A binder for this site on the bacterial transcriptional repressor SdpR had to reconcile two kinds of chemistry. Lysines, arginines and aspartates, which give up their water at a cost, lay beside prolines and a leucine, whose nonpolar surfaces offer nothing to a charge. All structures and binding effects described here were computed, and none was measured.

The target sequence was: MSYLTEFFKIVSDETRLRIVILLAQGDLYVCQISGILNLSQPKVSKHLSKLRDLNYVVDERKEKYILYSLNLKDDVIKKLVQNIAENIEHYPVLSEDRKHLADKQIHLSQCKTKLPG

The starting design, a 94-residue minibinder, was: MQELFNLAEKFYKRLAKDVAKEYQEFLENAAKAKNKVQMGFATFFFLRDIRYESKNPKAKEARDGLLRFMDEKDVDKDEELYDAAVEFLQEFLQ

In silico complex, binder last:
Amino acid sequence: MSYLTEFFKIVSDETRLRIVILLAQGDLYVCQISGILNLSQPKVSKHLSKLRDLNYVVDERKEKYILYSLNLKDDVIKKLVQNIAENIEHYPVLSEDRKHLADKQIHLSQCKTKLPG
Amino acid sequence: MQELFNLAEKFYKRLAKDVAKEYQEFLENAAKAKNKVQMGFATFFFLRDIRYESKNPKAKEARDGLLRFMDEKDVDKDEELYDAAVEFLQEFLQ
């Protein structure tokens, strides 16, 4: 029960829900998530760190980039997350994120570390 | 911007001398920084690189420590990163 309630508390934050649904559709680099969500890398990294501390995601350094993957172990939660992703057209914010996901090659080319402004 | 730069330099000298290349990248970013937001980002990227490149376990903890501090303090805006990094590093290096 605590695993289930903890998961729902964590994804009640809209940014973390968007991250989880994106990662259900494929592994992503931090810079790609940042570009898709239109949020800075420190802000995205803060949410990813919380998800990783709970073992909901894992990270791996690939050259100069950090790749994140979903790491949900509970089958019911995995099916719930997958079902949301499969019915994403009902959720405008998530649908917009998926449209930006289709452009991830463009966002990857922008993964160079840059100061803002 | 001098306060955060001094803390990052202190961090490097005490804990992260094994990552001189990453420190040079920090120095380049810091030299380009025109405001506190940019300096905050330069420091964030330095701590990120240290997490993966340093062999010192204490140095490697700093990136995640800062992110947890920001979460605990409800720091969400990029403009708040500089002050959060200052406060975190002052405590971390005590």

Its third and fourth helices supplied most of the interface, reaching the target's helical stretch from Gln41 to Asp53, the strand residues Asp59, Arg61 and Ile66, and the tail around Leu115 and Pro116. Every mutation was made in the binder, on the best design so far.

The first mutant, Gln38→Met + Phe41→Tyr + Phe44→Val + Leu67→Glu, was far inferior by the score. It could not be placed reliably on the target. Binder Gln38 had hydrogen-bonded to the backbone of target Pro116, the phenylalanines had flanked target Pro42, and binder Leu67 had rested against the target's Ser45, Lys46 and Ser49. Losing the amide, shrinking a ring or burying polar groups could each have been responsible.

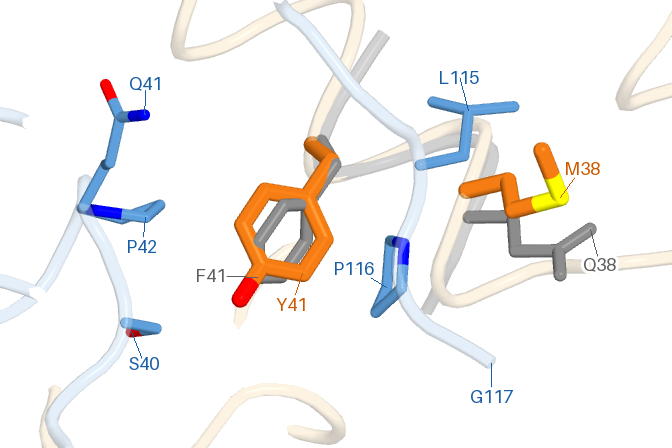
Phe41→Tyr and Gln38→Met, overlaid on the earlier pose near target Pro42, Leu115 and Pro116, with old side chains gray, new ones orange and target residues blue. These views use one predicted model apiece and draw its polar contacts as dashes; the text counts only contacts that most of the models share.

Asn29→Leu + Gln38→Met + Tyr52→Lys + Val75→Lys was predicted to be severely damaging. Again no dependable binding geometry emerged. Methionine could not reproduce the hydrogen bond of Gln38, and lysine put positive charge where Tyr52 had lain against target Arg61 and where the backbone of Val75 had bonded to target Lys46. Repulsion was plausible, but no mutation was isolated.

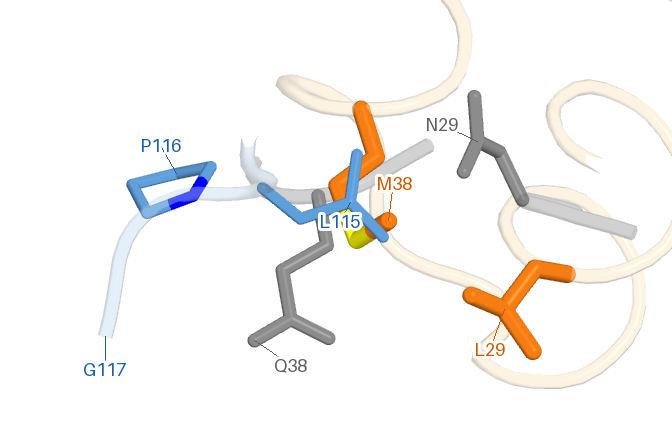
Gln38→Met and Asn29→Leu, overlaid on the earlier pose beside target Leu115 and Pro116.

With Arg68→Tyr + Asp76→Glu, predicted binding was much weaker. In the fourth helix, Arg68 had formed a salt bridge with target Asp53, although close to the like charge of target Arg52; tyrosine hydrogen-bonded to both instead. Binder Glu76 kept the loop's salt bridge to target Lys46, but Phe44, Leu67 and Val75 lost some of their hold on the target. Neutral hydrogen bonds may have been a poor exchange for the ion pair.

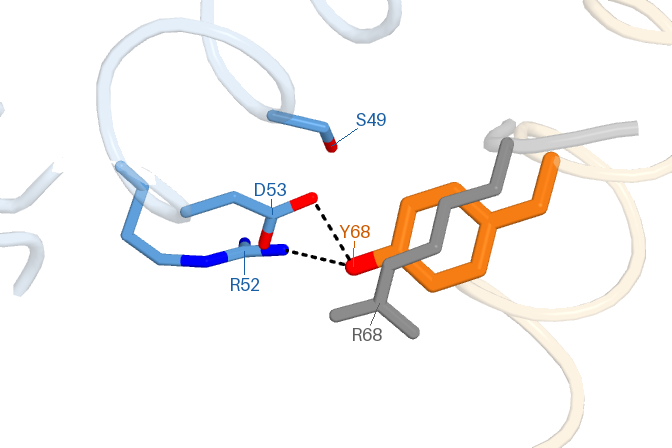
Arg68→Tyr with target Ser49, Arg52 and Asp53.

Arg51→Asn + Asp76→Glu was predicted to be harmless. In the third helix, Arg51 had paired with target Asp59 while lying near target Arg52, so the disengaged asparagine shed an attraction and a repulsion that perhaps canceled. Binder Glu76 again paired with target Lys46, and its tolerance here pointed to Arg68→Tyr as the likelier liability in the preceding mutant.

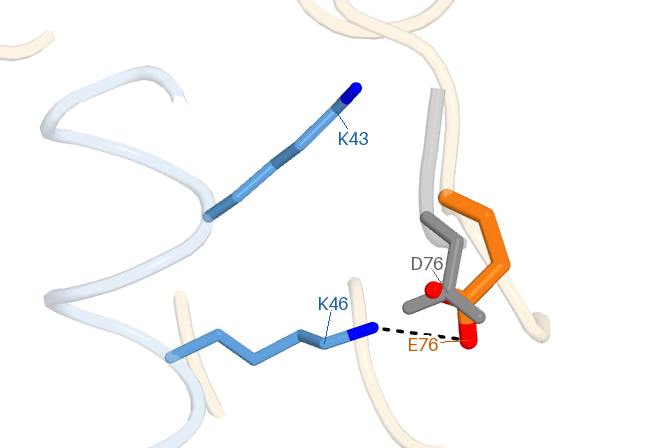
Asp76→Glu with target Lys43 and Lys46.

Asp18→Glu + Asn29→Leu was computed to be favorable, and became the best design so far. Position 18, in a loop, made no lasting contact with either side chain. Position 29, in the second helix, lay against target Leu115 before and after. Leucine against leucine buries nonpolar surface without dehydrating an amide, a reasonable explanation, although the mutations were not separated.

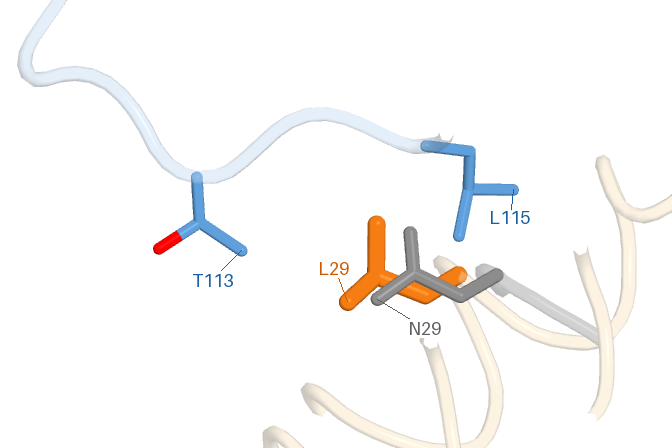
Asn29→Leu with target Thr113 and Leu115.

Phe41→Tyr + Ala42→Lys was predicted to be very harmful. Binder Phe41 had touched the target's Ser40, Pro42 and Pro116, whereas tyrosine retained only Pro42. The new lysine merely grazed target Gly117, and binder Leu29 and Gln38 lost target Leu115, with Gln38 also losing its hydrogen bond. An added hydroxyl or a long charged neighbor may have displaced the target's tail.

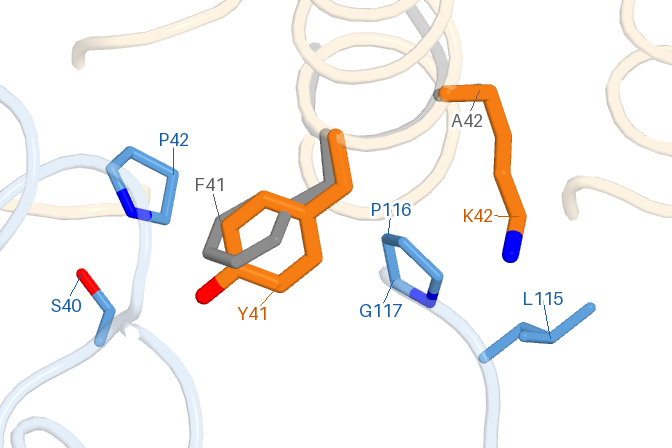
Phe41→Tyr and Ala42→Lys with target Ser40, Pro42, Leu115 and Pro116.

For Ala33→Pro + Asp71→Glu, predicted binding fell sharply. Asp71, in the fourth helix, had lain against the target's Lys46 and Lys50 and paired with the latter, while Ala33 had brushed target Leu115 from a loop. Neither replacement kept a contact, and the binder shifted. The longer acid may have fitted poorly, or proline may have distorted the loop; conserving charge did not preserve the salt bridge.

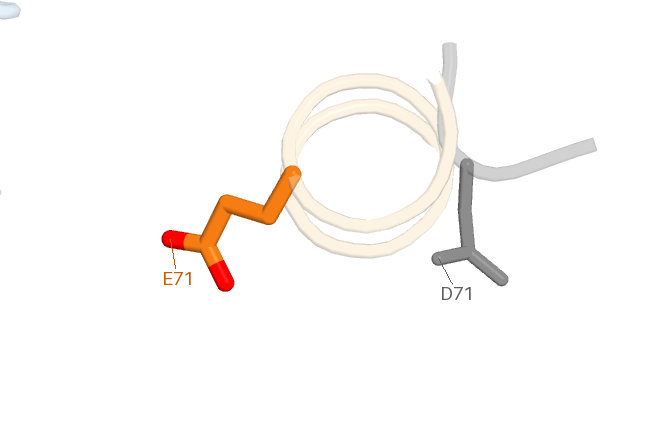
Asp71→Glu, with the old binder overlaid on the new pose and no target residue near enough to draw.

Gln24→Glu + Asp49→Glu + Arg63→Phe + Lys77→Glu was superior by the score, and all four mutations were carried forward. Phe63, in the fourth helix, only skimmed target Ser45, but it removed a positive charge from beside target Arg52. Binder Glu49 maintained the salt bridge to target Arg61, while Glu24 and Glu77 had no persistent partners. Binder Met70 gained contact with target Lys46, and Arg48 moved its hydrogen bond from target Thr113 to Gln41. Each mutation made the binder no more positive, and most made it more negative, which probably suited this basic surface.

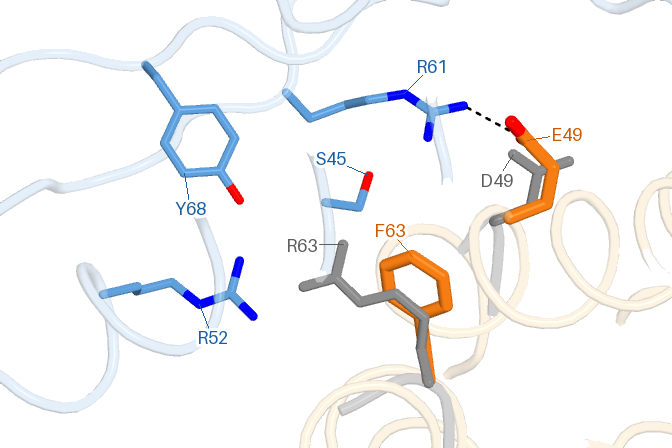
Arg63→Phe and Asp49→Glu with target Ser45, Arg52 and Arg61.

Leu29→Val + Phe44→Val + Met70→Glu + Asp78→Thr was computed to be highly unfavorable. No reliable complex was obtained. The valines offered less surface where Leu29 had met target Leu115 and Phe44 had covered the target's Gln41, Pro42 and Ser45. The contacts of Met70 with target Lys46 and Asp78 with target Ser40 were also at stake, so reduced nonpolar packing was only one possible cause.

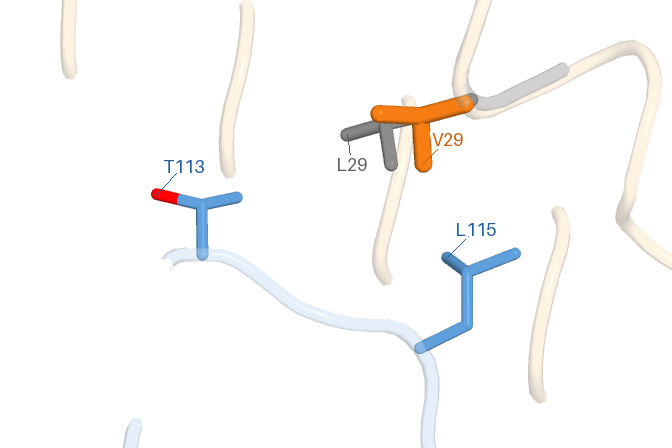
Leu29→Val, overlaid on the earlier pose near target Thr113 and Leu115.

Ala42→Glu + Arg48→Glu + Tyr52→Leu + Asp78→Phe was inferior by the score. Positions 48 and 52 still touched target Ile66 but lost their hydrogen bonds to the target's Gln41 and Asp59, and leucine no longer reached target Arg61. Binder Phe78 traded a hydrogen bond with target Ser40 for packing against Gln41, Pro42 and Pro116, while binder Glu42 stayed marginal. The new packing apparently failed to repay the lost interactions.

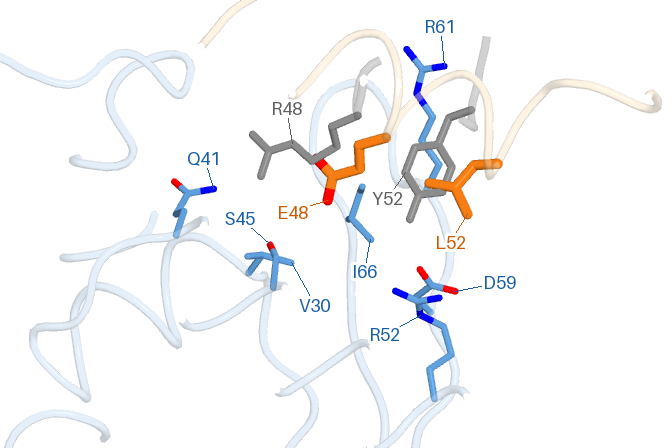
Tyr52→Leu and Arg48→Glu with target Gln41, Asp59, Arg61 and Ile66.

Lys32→Pro + Arg51→Glu was predicted to be tolerated, with no clear gain. Proline gave up only a glancing contact with target Leu115. The charge reversal at 51 exchanged target Asp59 for Arg61 and ended the repulsion from target Arg52, but binder Glu49 lost its own bridge to Arg61 and Tyr52 its bond to Asp59. The polar network seemed to rearrange without net benefit.

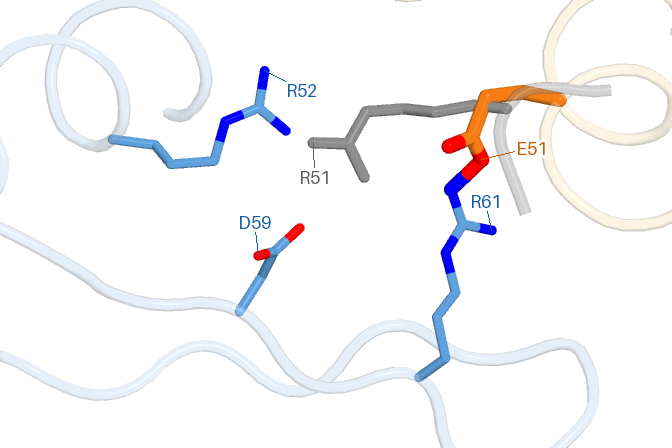
Arg51→Glu with target Arg52, Asp59 and Arg61.

Phe41→Ile + Arg48→Asn + Glu53→Asp + Leu67→Ser was predicted to be strongly damaging. Isoleucine touched the target's tail but left its Ser40 and Pro42, and asparagine lost the target's Gln41 and Ile66. Aspartate no longer paired with target Arg61, serine scarcely reached the helix that Leu67 had covered, and the binder moved. Every replacement was smaller, suggesting a collective loss of reach.

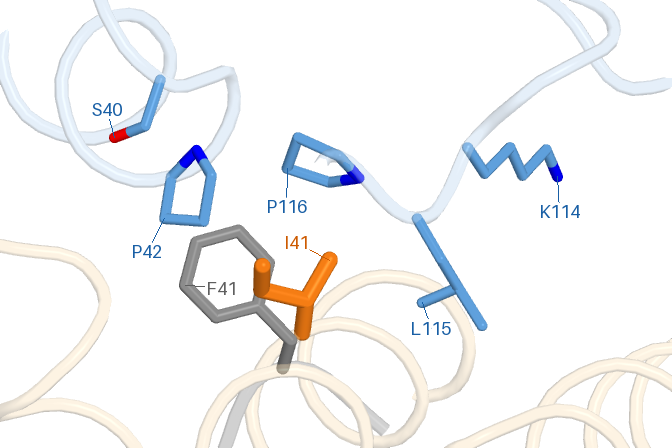
Phe41→Ile with target Ser40, Pro42, Leu115 and Pro116.

Predicted binding was far weaker for Gln38→Asn + Phe41→Pro + Leu67→Tyr + Leu81→Phe. Its position on the target remained uncertain. Proline removed an interface ring and could have disrupted the third helix, while asparagine shortened the amide that had reached target Pro116. The aromatics may have crowded the places where Leu67 had met target Lys46 and Leu81 had met target Pro42.

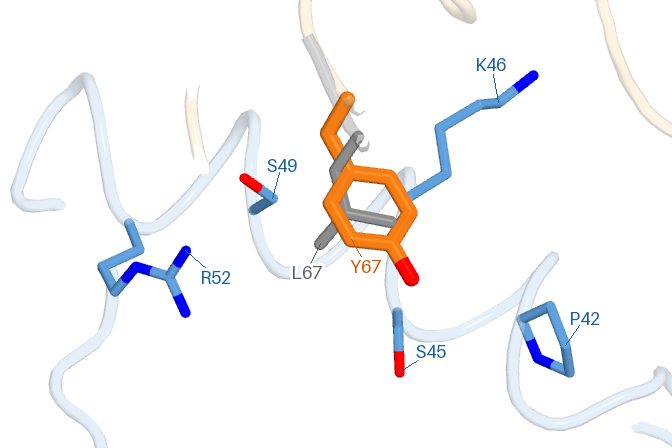
Leu67→Tyr with target Ser45, Lys46 and Ser49.

Lys21→Glu + Lys32→Gln + Arg48→Gln + Arg51→Lys left the score essentially unchanged. Positions 21 and 32 remained peripheral. Binder Gln48 stayed against target Ile66 without the hydrogen bond to target Gln41, and Lys51 lost the bridge to target Asp59 while remaining near target Arg52. Neither polar interaction appeared essential, although the reduced positive charge might have offset their loss.

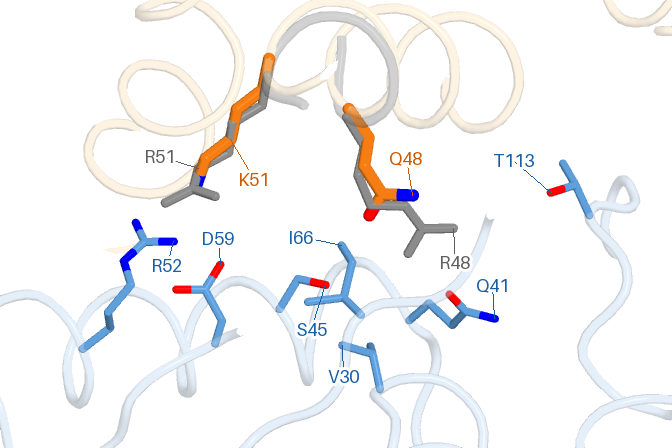
Arg48→Gln and Arg51→Lys with target Gln41, Arg52, Asp59 and Ile66.

Lys21→Arg + Lys32→Tyr was predicted to be neither helpful nor harmful. Both lay in the second helix, where arginine found no partner and tyrosine, like the lysine before it, only brushed target Leu115. A new salt bridge between binder Glu77 and target Lys43 brought no evident advantage.

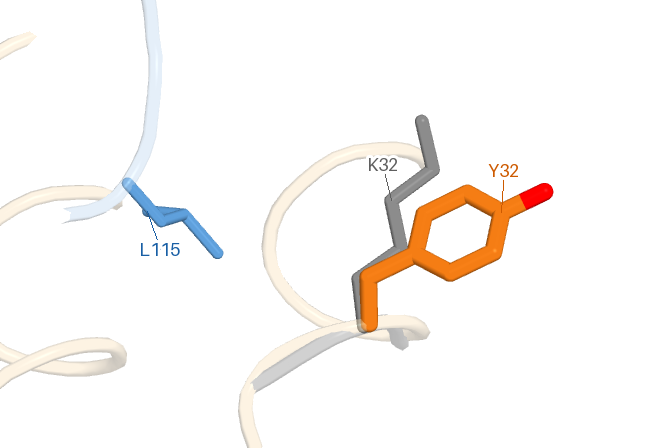
Lys32→Tyr with target Leu115.

Ala42→Phe + Asp64→Tyr was computed to be unfavorable. Binder Phe42 settled against target Leu115, but Leu29 and Gln38 lost that same partner. In the fourth helix, Tyr64 gave up the salt bridge to target Arg52 for packing against it and Ser49, with a hydrogen bond to the target's Tyr68. The rings seemed to displace useful interactions more than add to them.

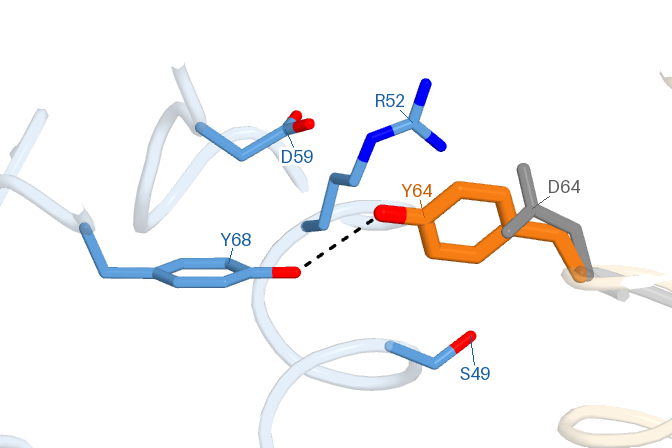
Asp64→Tyr with target Ser49, Arg52 and Tyr68.

Phe41→Leu + Phe44→Arg + Phe45→Tyr + Phe63→Arg was far inferior by the score. The mutant had no trustworthy placement. It removed the rings around target Pro42, added a hydroxyl where Phe45 had touched target Thr113, and restored the arginine that had lain near target Arg52. Poorer packing and renewed repulsion may both have contributed.

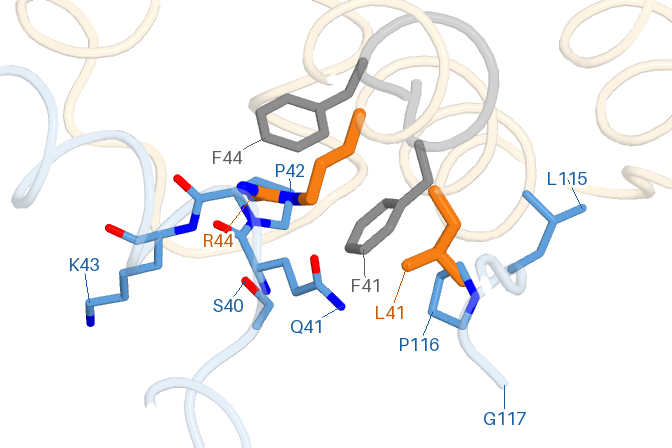
Phe41→Leu and Phe44→Arg, overlaid on the earlier pose near target Gln41, Pro42 and Pro116.

The best design overall carried Asp18→Glu + Gln24→Glu + Asn29→Leu + Asp49→Glu + Arg63→Phe + Lys77→Glu. It was far superior to the start by the score, and its interface was modelled with confidence.

Its sequence was: MQELFNLAEKFYKRLAKEVAKEYEEFLELAAKAKNKVQMGFATFFFLREIRYESKNPKAKEAFDGLLRFMDEKDVDEDEELYDAAVEFLQEFLQ

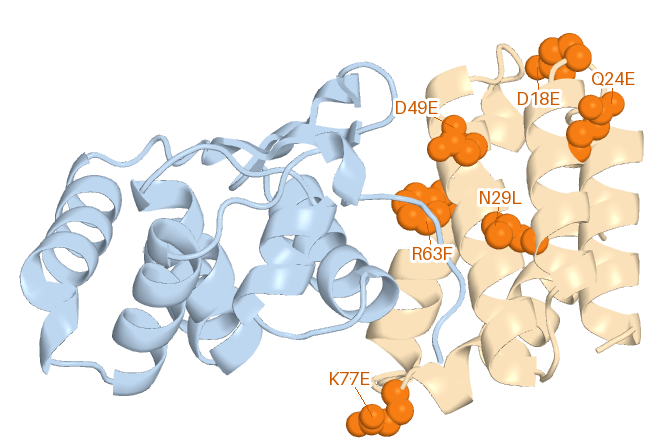
The final complex, with the target pale blue, the binder pale orange and side chains that differ from the start as orange spheres.

The predictions favored a nonpolar center: binder Phe41 and Phe44 around target Pro42, Leu67 against the target's helix, and Leu29 beside target Leu115, with Gln38 bonding to the tail's backbone. Every mutant that altered position 38, 41, 44 or 67 fared far worse, though always with other mutations present.

Around that center they favored matched polar groups: binder Glu49 and Glu53 for target Arg61, Asp64 for target Arg52, Asp71 for target Lys50, either acid at 76 for target Lys46, Arg68 for target Asp53, and Tyr52 for the target's strands. An uncharged residue at 63 appeared preferable to arginine, while positions 21, 32 and 51 accepted varied chemistry. The changes to avoid, by these predictions, were shrinking or charging the central side chains, adding bulk at binder position 42, and trading the salt bridges at 64 or 68 for aromatic contact.